Side-chain replacements in a minibinder against peptidylprolyl isomerase

The target is peptidylprolyl isomerase: MGVKKVITKPGKGGTPRKGDTVVMHYTGRLENGNKFDSSRDRNQPFETPIGVGRVIRGWDDGILGLGDDPAMQIGEHATLTITSDYGYGERGAGGVIPGGATLIFDVELIDIKRLGGEDPPKKEEL

The starting binder is: MKIDELYYDEEYEDDELILTFFYLDENGKLKGLPQQLRYDLAEEDITEEDIEEDTEDMLKLLNR

The predicted pose of the binder on its target:
């Protein structure tokens, strides 16, 4: 299965592309409902380059819409259900996430930042 | 809340080194981050200094 996205609140802004930095809030839970992390508990939006392997694959694919589900839009809230092969695998993660665990993330896409924070060069007139 | 330190586990799959990350919350409880670093050991000559540099960059981004 990999990742399945269910929209809980529709967005209306743009969508991220590979290499963008996304600004997110998230709460991660195990199937039994146990929370293993939340950016909301840190009171700090989470920023990451997306589509480049800096997060578990279920995030890259789920946020960019590389599976059967569409990409997230700015303002969208969604639930990502991520099987272990797109998450932390059979080993799990540091005793916090058991091996083979399916992960449930409630995510919000707050904003998208361009690569590196600088404008890319305009279309060249060279 | 600022995160003071990142902790990580190393996993080797085929020719990849995969790091998964954790932090201690304000109550000292270990939390699991969605972040990863992946190094292709067949293509890269990765040192511990390279890993430290990448993890420092990740920590800065978390505390932005």
């Amino acid at each position: 299965m990999g990742v399945k996205k269910v929209i809980t609140k529709p967005g209306k802004g743009g969508t991220p592309r590979k290499g963008d930095t996304v600004v997110m809030h998230y709460t991660g839970r195990l199937e039994n409902g146990n929370k293993f992390d939340s950016s909301r508990d840190r009171n700090q939006p989470f920023e990451t380059p997306i589509g480049v392997g800096r997060v578990i694959r279920g995030w890259d694919d789920g946020i960019l819409g590389l599976g059967d589900d569409p990409a997230m839009q700015i303002g969208e809230h969604a639930t990502l259900t991520i099987t272990s092969d797109y998450g932390y695998g059979e080993r799990g993660a540091g005793g916090v996430i058991p091996g083979g665990a399916t992960l449930i993330f409630d995510v919000e896409l707050i904003d998208i930042k361009r690569l590196g924070g600088e404008d890319p060069p305009k279309k060249e007139e060279l | 809340m600022k995160i003071d330190e990142l902790y990580y586990d190393e996993e080797y799959e085929d020719d990849e080194l995969i790091l998964t990350f954790f932090y201690l919350d304000e109550n000292g409880k270990l939390k699991g981050l969605p972040q990863q670093l992946r190094y292709d050991l067949a293509e890269e000559d990765i040192t511990e200094e390279d890993i430290e540099e990448d993890t420092e960059d990740m920590l800065k981004l978390l505390n932005r």

All structures and binding outcomes here are computed predictions, and none has been checked by experiment.

What does Q36L do to the starting design, our first reference? Binder Q36 lies in a strand, forms a backbone hydrogen bond with target R54 and rests against target V55 and I56. Predicted binding is essentially unchanged, and the reference stays. Leucine makes the same contacts, so the glutamine amide seems dispensable.

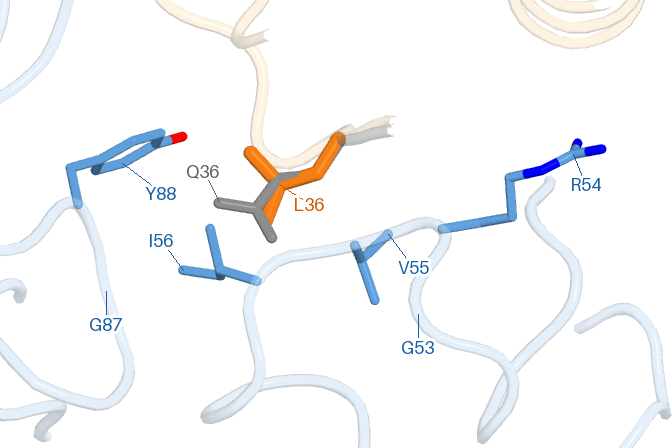
Q36L is shown with the old side chain gray, the new one orange, and target residues, including R54, V55 and I56, blue. Throughout, dashed lines are the polar contacts of just the one model drawn; some don't hold up in repeat predictions, and the text doesn't count them.

How does Y23F+Q35H fare? Binder Y23, in a strand, lies against target D37 and R42 and hydrogen-bonds to both, while loop residue Q35 touches target F46. The modelled interaction gets far weaker. No reliable bound arrangement emerges, so contacts cannot apportion the blame, although phenylalanine lacks the hydrogen-bonding hydroxyl.

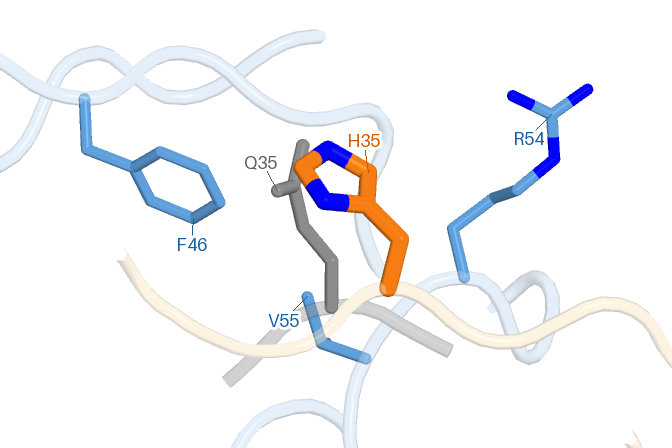
Q35H is shown beside target F46, R54 and V55.

What follows from T20S+L33F? Binder strand residue T20 touches target Y88, which also hydrogen-bonds to the backbone of binder loop residue L33. The pair scores below the reference. Both contacts survive, but F33 now leans on target R42, while binder M1 loses its backbone bond to that arginine and I3 its contact. The ring may be crowding the binder's N-terminus.

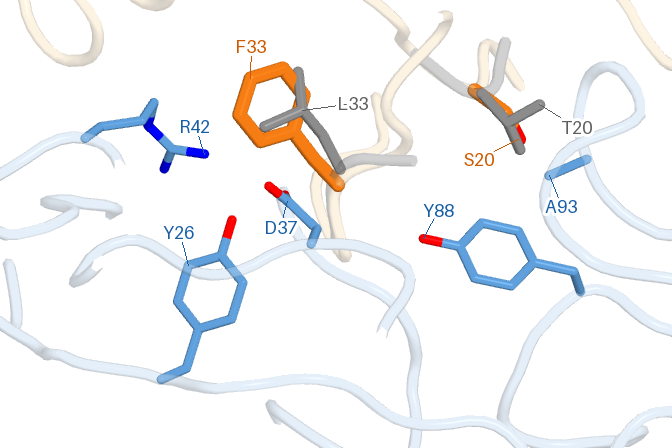
T20S+L33F appears with target D37, R42 and Y88.

What about T20V+G32V? Binder T20 touches target Y88, and strand residue G32 offers only a backbone bond to target F36. This step is predicted to boost binding and becomes the reference. V20 still touches Y88, while V32 keeps the bond and nestles among target Y88, A93, V96 and I97. Filling that hydrophobic patch is a plausible reason, though neither replacement is tested alone.

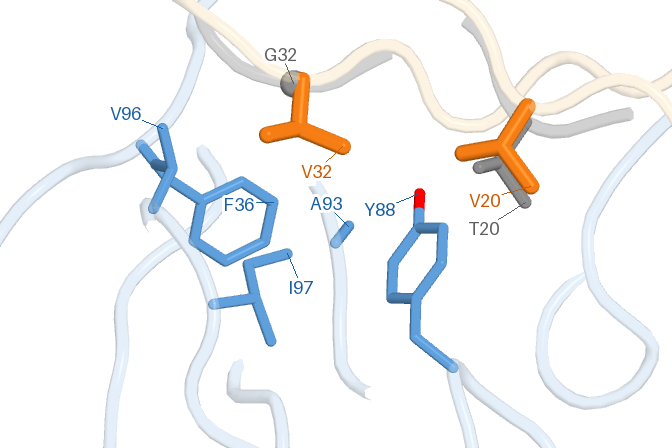
T20V+G32V is shown among target F36, Y88, A93, V96 and I97.

How does L33E change things, given that binder L33 engages target Y88 through its backbone? The predicted effect is strongly negative. E33 only grazes target F46, and binder M1, V32 and P34 lose their backbone bonds to the target, despite new bonds from binder Q35 and R38. A carboxylate is probably poorly accommodated near the target's aromatic rings and acidic D37.

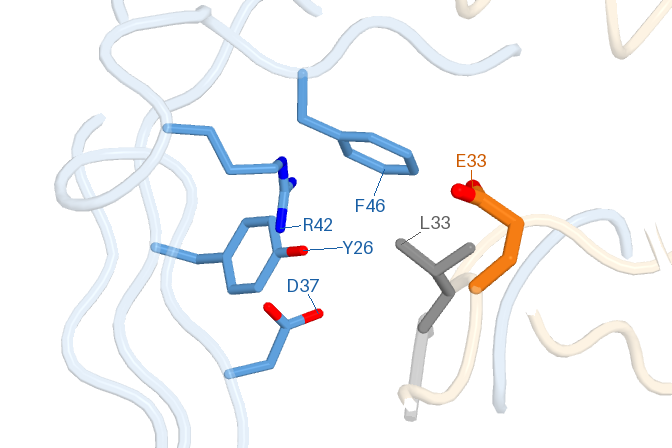
L33E is drawn with target Y26, D37, R42 and F46.

Where does I18L+L33V land? Binder strand residue I18 has no lasting target contact, and L33 has its backbone bond to target Y88. The modelled interaction gets weaker. L18 also makes no lasting contact and V33 keeps the bond, so the contacts leave this loss unexplained.

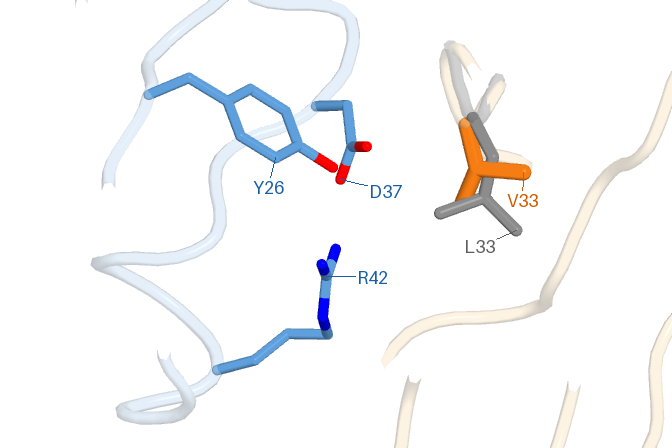
L33V appears near target Y26, D37 and R42.

What happens with M1W+Y23E? Binder M1 holds target R42 by a backbone bond and close contact, and Y23 bonds to target D37 and R42. The result scores far below the reference. Neither new residue keeps a stable contact, and the binder shifts, pulling I3, E11 and F22 off target R42, R91 and A93, respectively. Glutamate may be repelled by D37, and tryptophan may be too bulky.

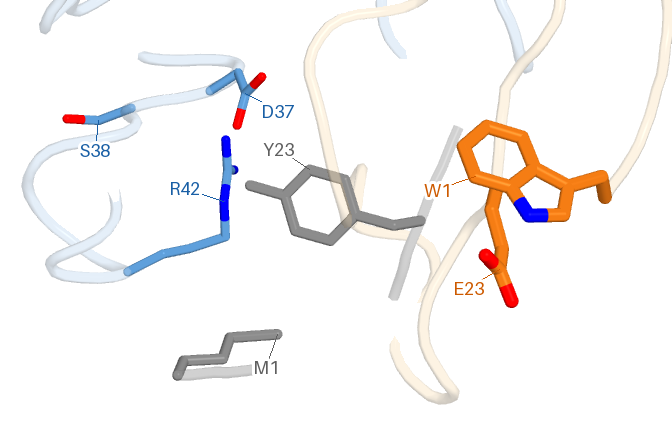
M1W+Y23E is shown with target D37, S38 and R42.

Does E11V matter, where binder strand residue E11 lies against target R91? The predicted effect is neutral, and the replacement is not adopted. Valine touches R91 too, suggesting that a negative charge is not essential here.

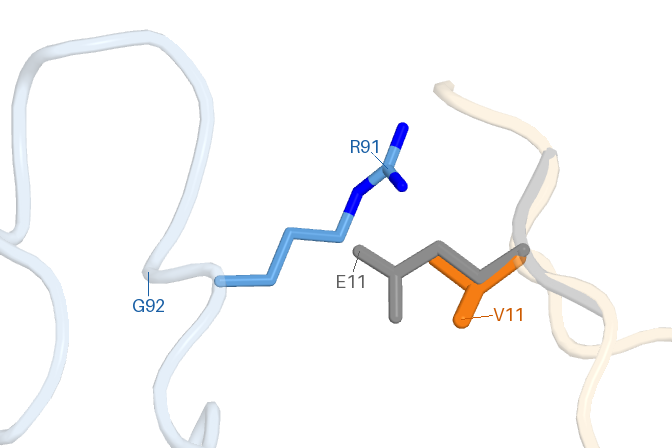
E11V is drawn beside target R91 and G92.

What comes of Y23F+P34V? Binder Y23 bonds to target D37 and R42, while loop residue P34 sits among target Y26, F46 and W59 and forms a backbone bond with I56. The pair is predicted to diminish binding. F23 only brushes its partners. V34 keeps the bond and adds contact with target V55, I56 and F105, but leaves Y26. The missing hydroxyl could explain the loss, leaving valine's own effect uncertain.

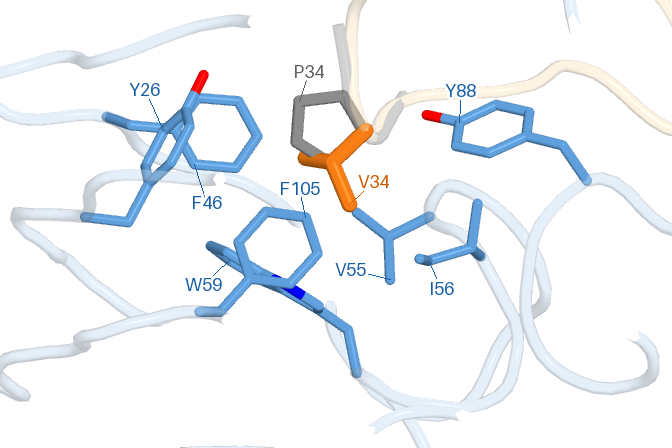
P34V is shown among target Y26, F46, I56, W59 and F105.

What does Q35S do to the loop where binder Q35 rests on target F46? The modelled interaction gets stronger, and this design becomes the reference. Serine only skims target F46, R54 and V55, so added contact does not explain the gain. Perhaps a small side chain lets the loop settle more easily.

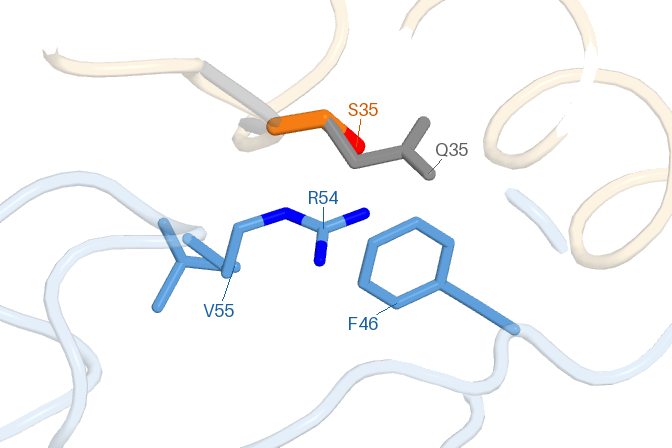
Q35S appears with target F46, R54 and V55.

How does F22D+Q36V compare? Binder strand residue F22 covers target A93 and G94, while Q36 bonds to the backbone of target R54 and touches I56. The predicted effect is negative. D22 hardly reaches G94, and V36 keeps the bond but trades contact with I56 for target R54 and V55. Losing an aromatic cover over a nonpolar surface is a likely cost, though valine may contribute.

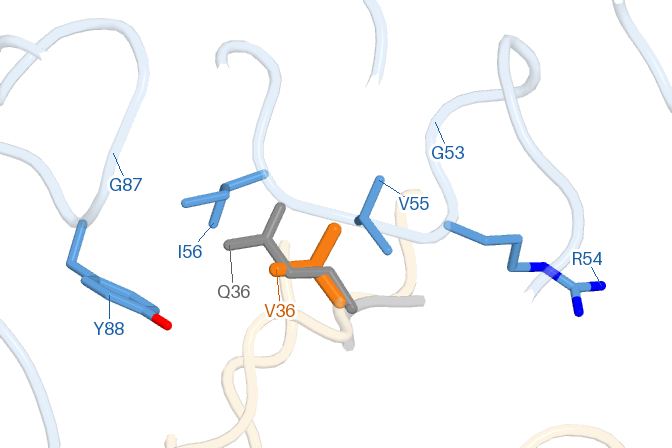
Q36V is drawn with target R54, V55 and I56.

What is the effect of Y23N+R64Q? Binder Y23 bonds to target D37 and R42. The terminal R64 bonds through its backbone to target Q44 and forms a salt bridge with target E47, near the like-charged K113. Predicted binding falls sharply. Both new residues make only glancing contacts, and target R42 loses its backbone bond with binder M1 and its contact with I3. Asparagine is probably too short to stand in for tyrosine.

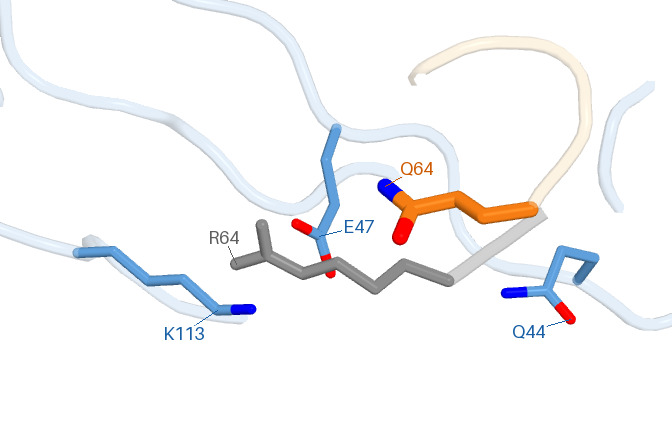
R64Q is shown near target Q44, E47 and K113.

What does Y23F do alone, removing only the hydroxyl from the binder residue that bonds to target D37 and R42? It scores below the reference. The ring still touches R42, but both hydrogen bonds vanish, as does the backbone bond from binder V32 to target F36. This step isolates the hydroxyl, which appears to anchor the binder at the charged pair.

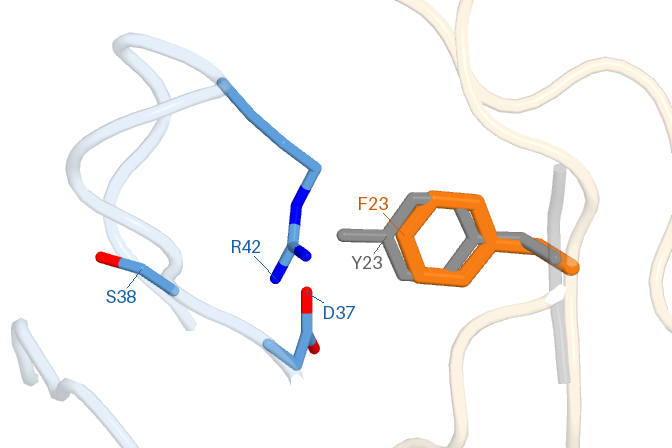
Y23F appears beside target D37, S38 and R42.

How does K31M+Q36W turn out? Binder strand residue K31 lies against target D37, and Q36 engages target R54 and I56. The modelled interaction gets weaker. Yet M31 adds contact with target F36, and W36 adds hydrogen bonds to the backbone of target G53 and V55. The contacts do not account for the loss, though removing a positive charge near D37 or fitting in a bulky ring may carry a cost.

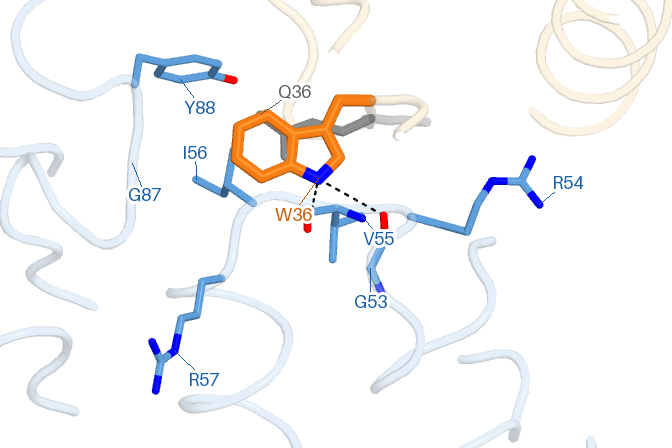
Q36W is drawn with target G53, R54, V55 and I56.

And K31S+V32M? Binder K31 touches target D37, while V32 bonds to target F36 and fills the patch at Y88, A93, V96 and I97. This pair is predicted to diminish binding. All those contacts persist, so the cause is unclear. Methionine may fit less snugly than valine, or the lysine's charge may be missed, which would also fit the previous step.

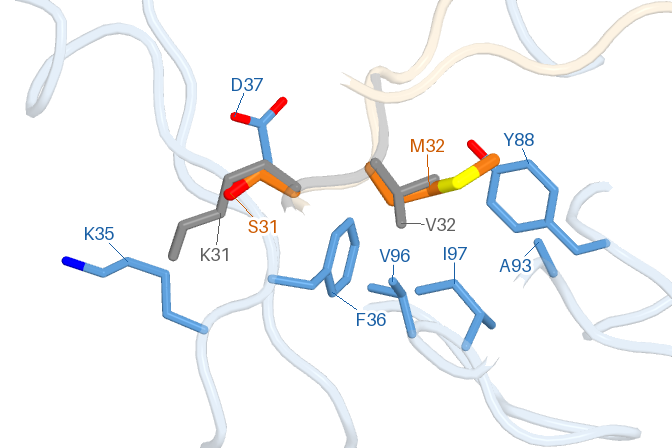
K31S+V32M is shown with target F36, D37, Y88, V96 and I97.

What changes with R64A, given binder R64's backbone bond to target Q44 and salt bridge with E47? The design scores level with the reference, which stays. Alanine keeps the bond and sheds both the bridge and the like-charge encounter with target K113. These may cancel, or this side chain may matter little. That points to Y23N as the likelier problem in Y23N+R64Q.

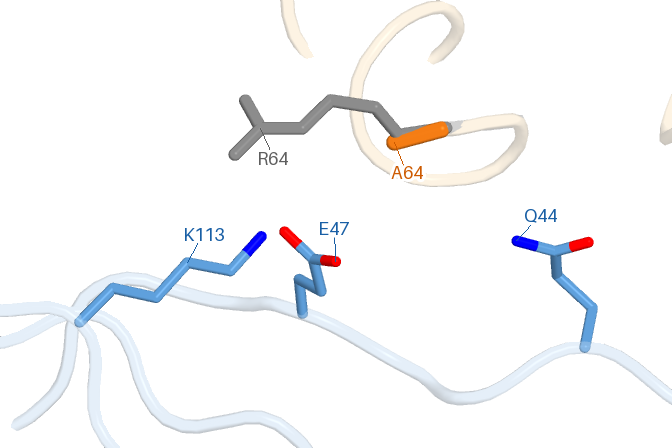
R64A appears near target Q44, E47 and K113.

What results from E11V+L61E? In the current reference, binder E11 both touches target R91 and forms a salt bridge with it, while helix residue L61 rests on target E47. The predicted effect is positive, making this the new reference. V11 retains the contact without the bridge, and E61 forms a salt bridge with target R54. Because E11V alone is neutral on an earlier reference, the new charge pair probably supplies the gain.

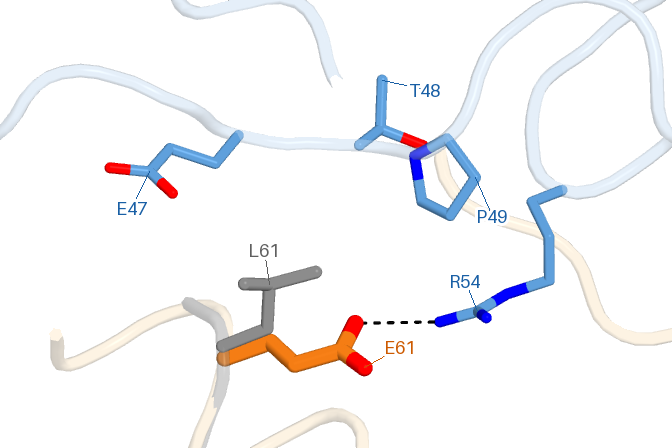
L61E is drawn with target E47 and R54.

Where does L33A+R38Q stand? Binder L33 bonds through its backbone to target Y88, and strand residue R38 lies against target G53. The modelled interaction gets much weaker. A33 keeps its bond and Q38 bonds to the backbone of G53, while binder K31 loses contact with target D37. These modest changes hardly explain so large a drop, although leucine may help shape the loop.

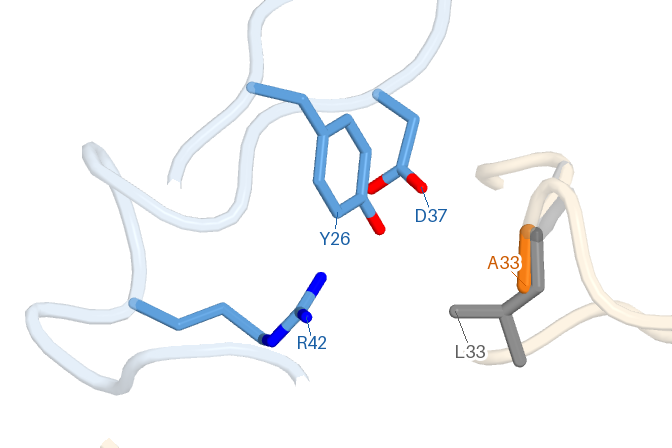
L33A is shown near target Y26, D37 and R42.

The best design overall carries E11V+T20V+G32V+Q35S+L61E and, with a confidently modelled interface, scores far above the start: MKIDELYYDEVYEDDELILVFFYLDENGKLKVLPSQLRYDLAEEDITEEDIEEDTEDMLKELNR

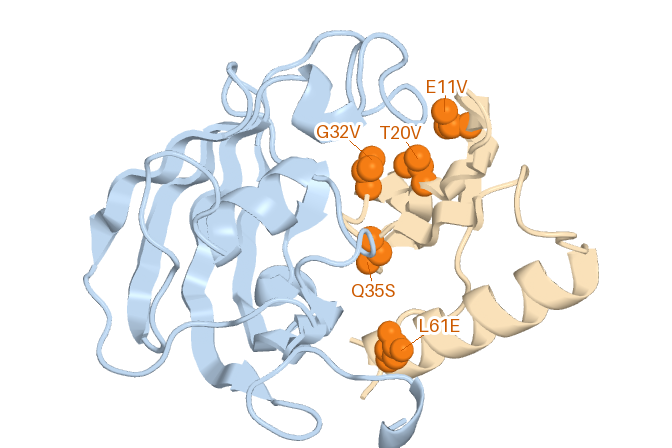
The whole final complex shows the target in pale blue and the binder in pale orange, with side chains that differ from the start as orange spheres.

The predictions favor a binder that keeps backbone hydrogen bonds from its positions 1, 32, 33, 34 and 36 to target R42, F36, Y88, I56 and R54, respectively. The clearest side-chain preference is tyrosine at binder position 23, bonding to target D37 and R42. Leucine is favored at binder position 33, where every design with an alternative scores lower, although only glutamate is tested alone.

The preferred binder also has compact hydrophobic valines at 20 and 32 against the patch around target Y88, proline at 34 in the aromatic pocket, a small serine at 35, and glutamate at 61 within reach of target R54. Evidence from paired replacements supports keeping binder F22 and K31, while positions 11 and 64 appear tolerant and 36 accepts leucine. The predictions argue against removing the binder's Y23 hydroxyl, placing an acid at 33, dislodging its N-terminus from target R42, or adding bulk merely to make more contacts.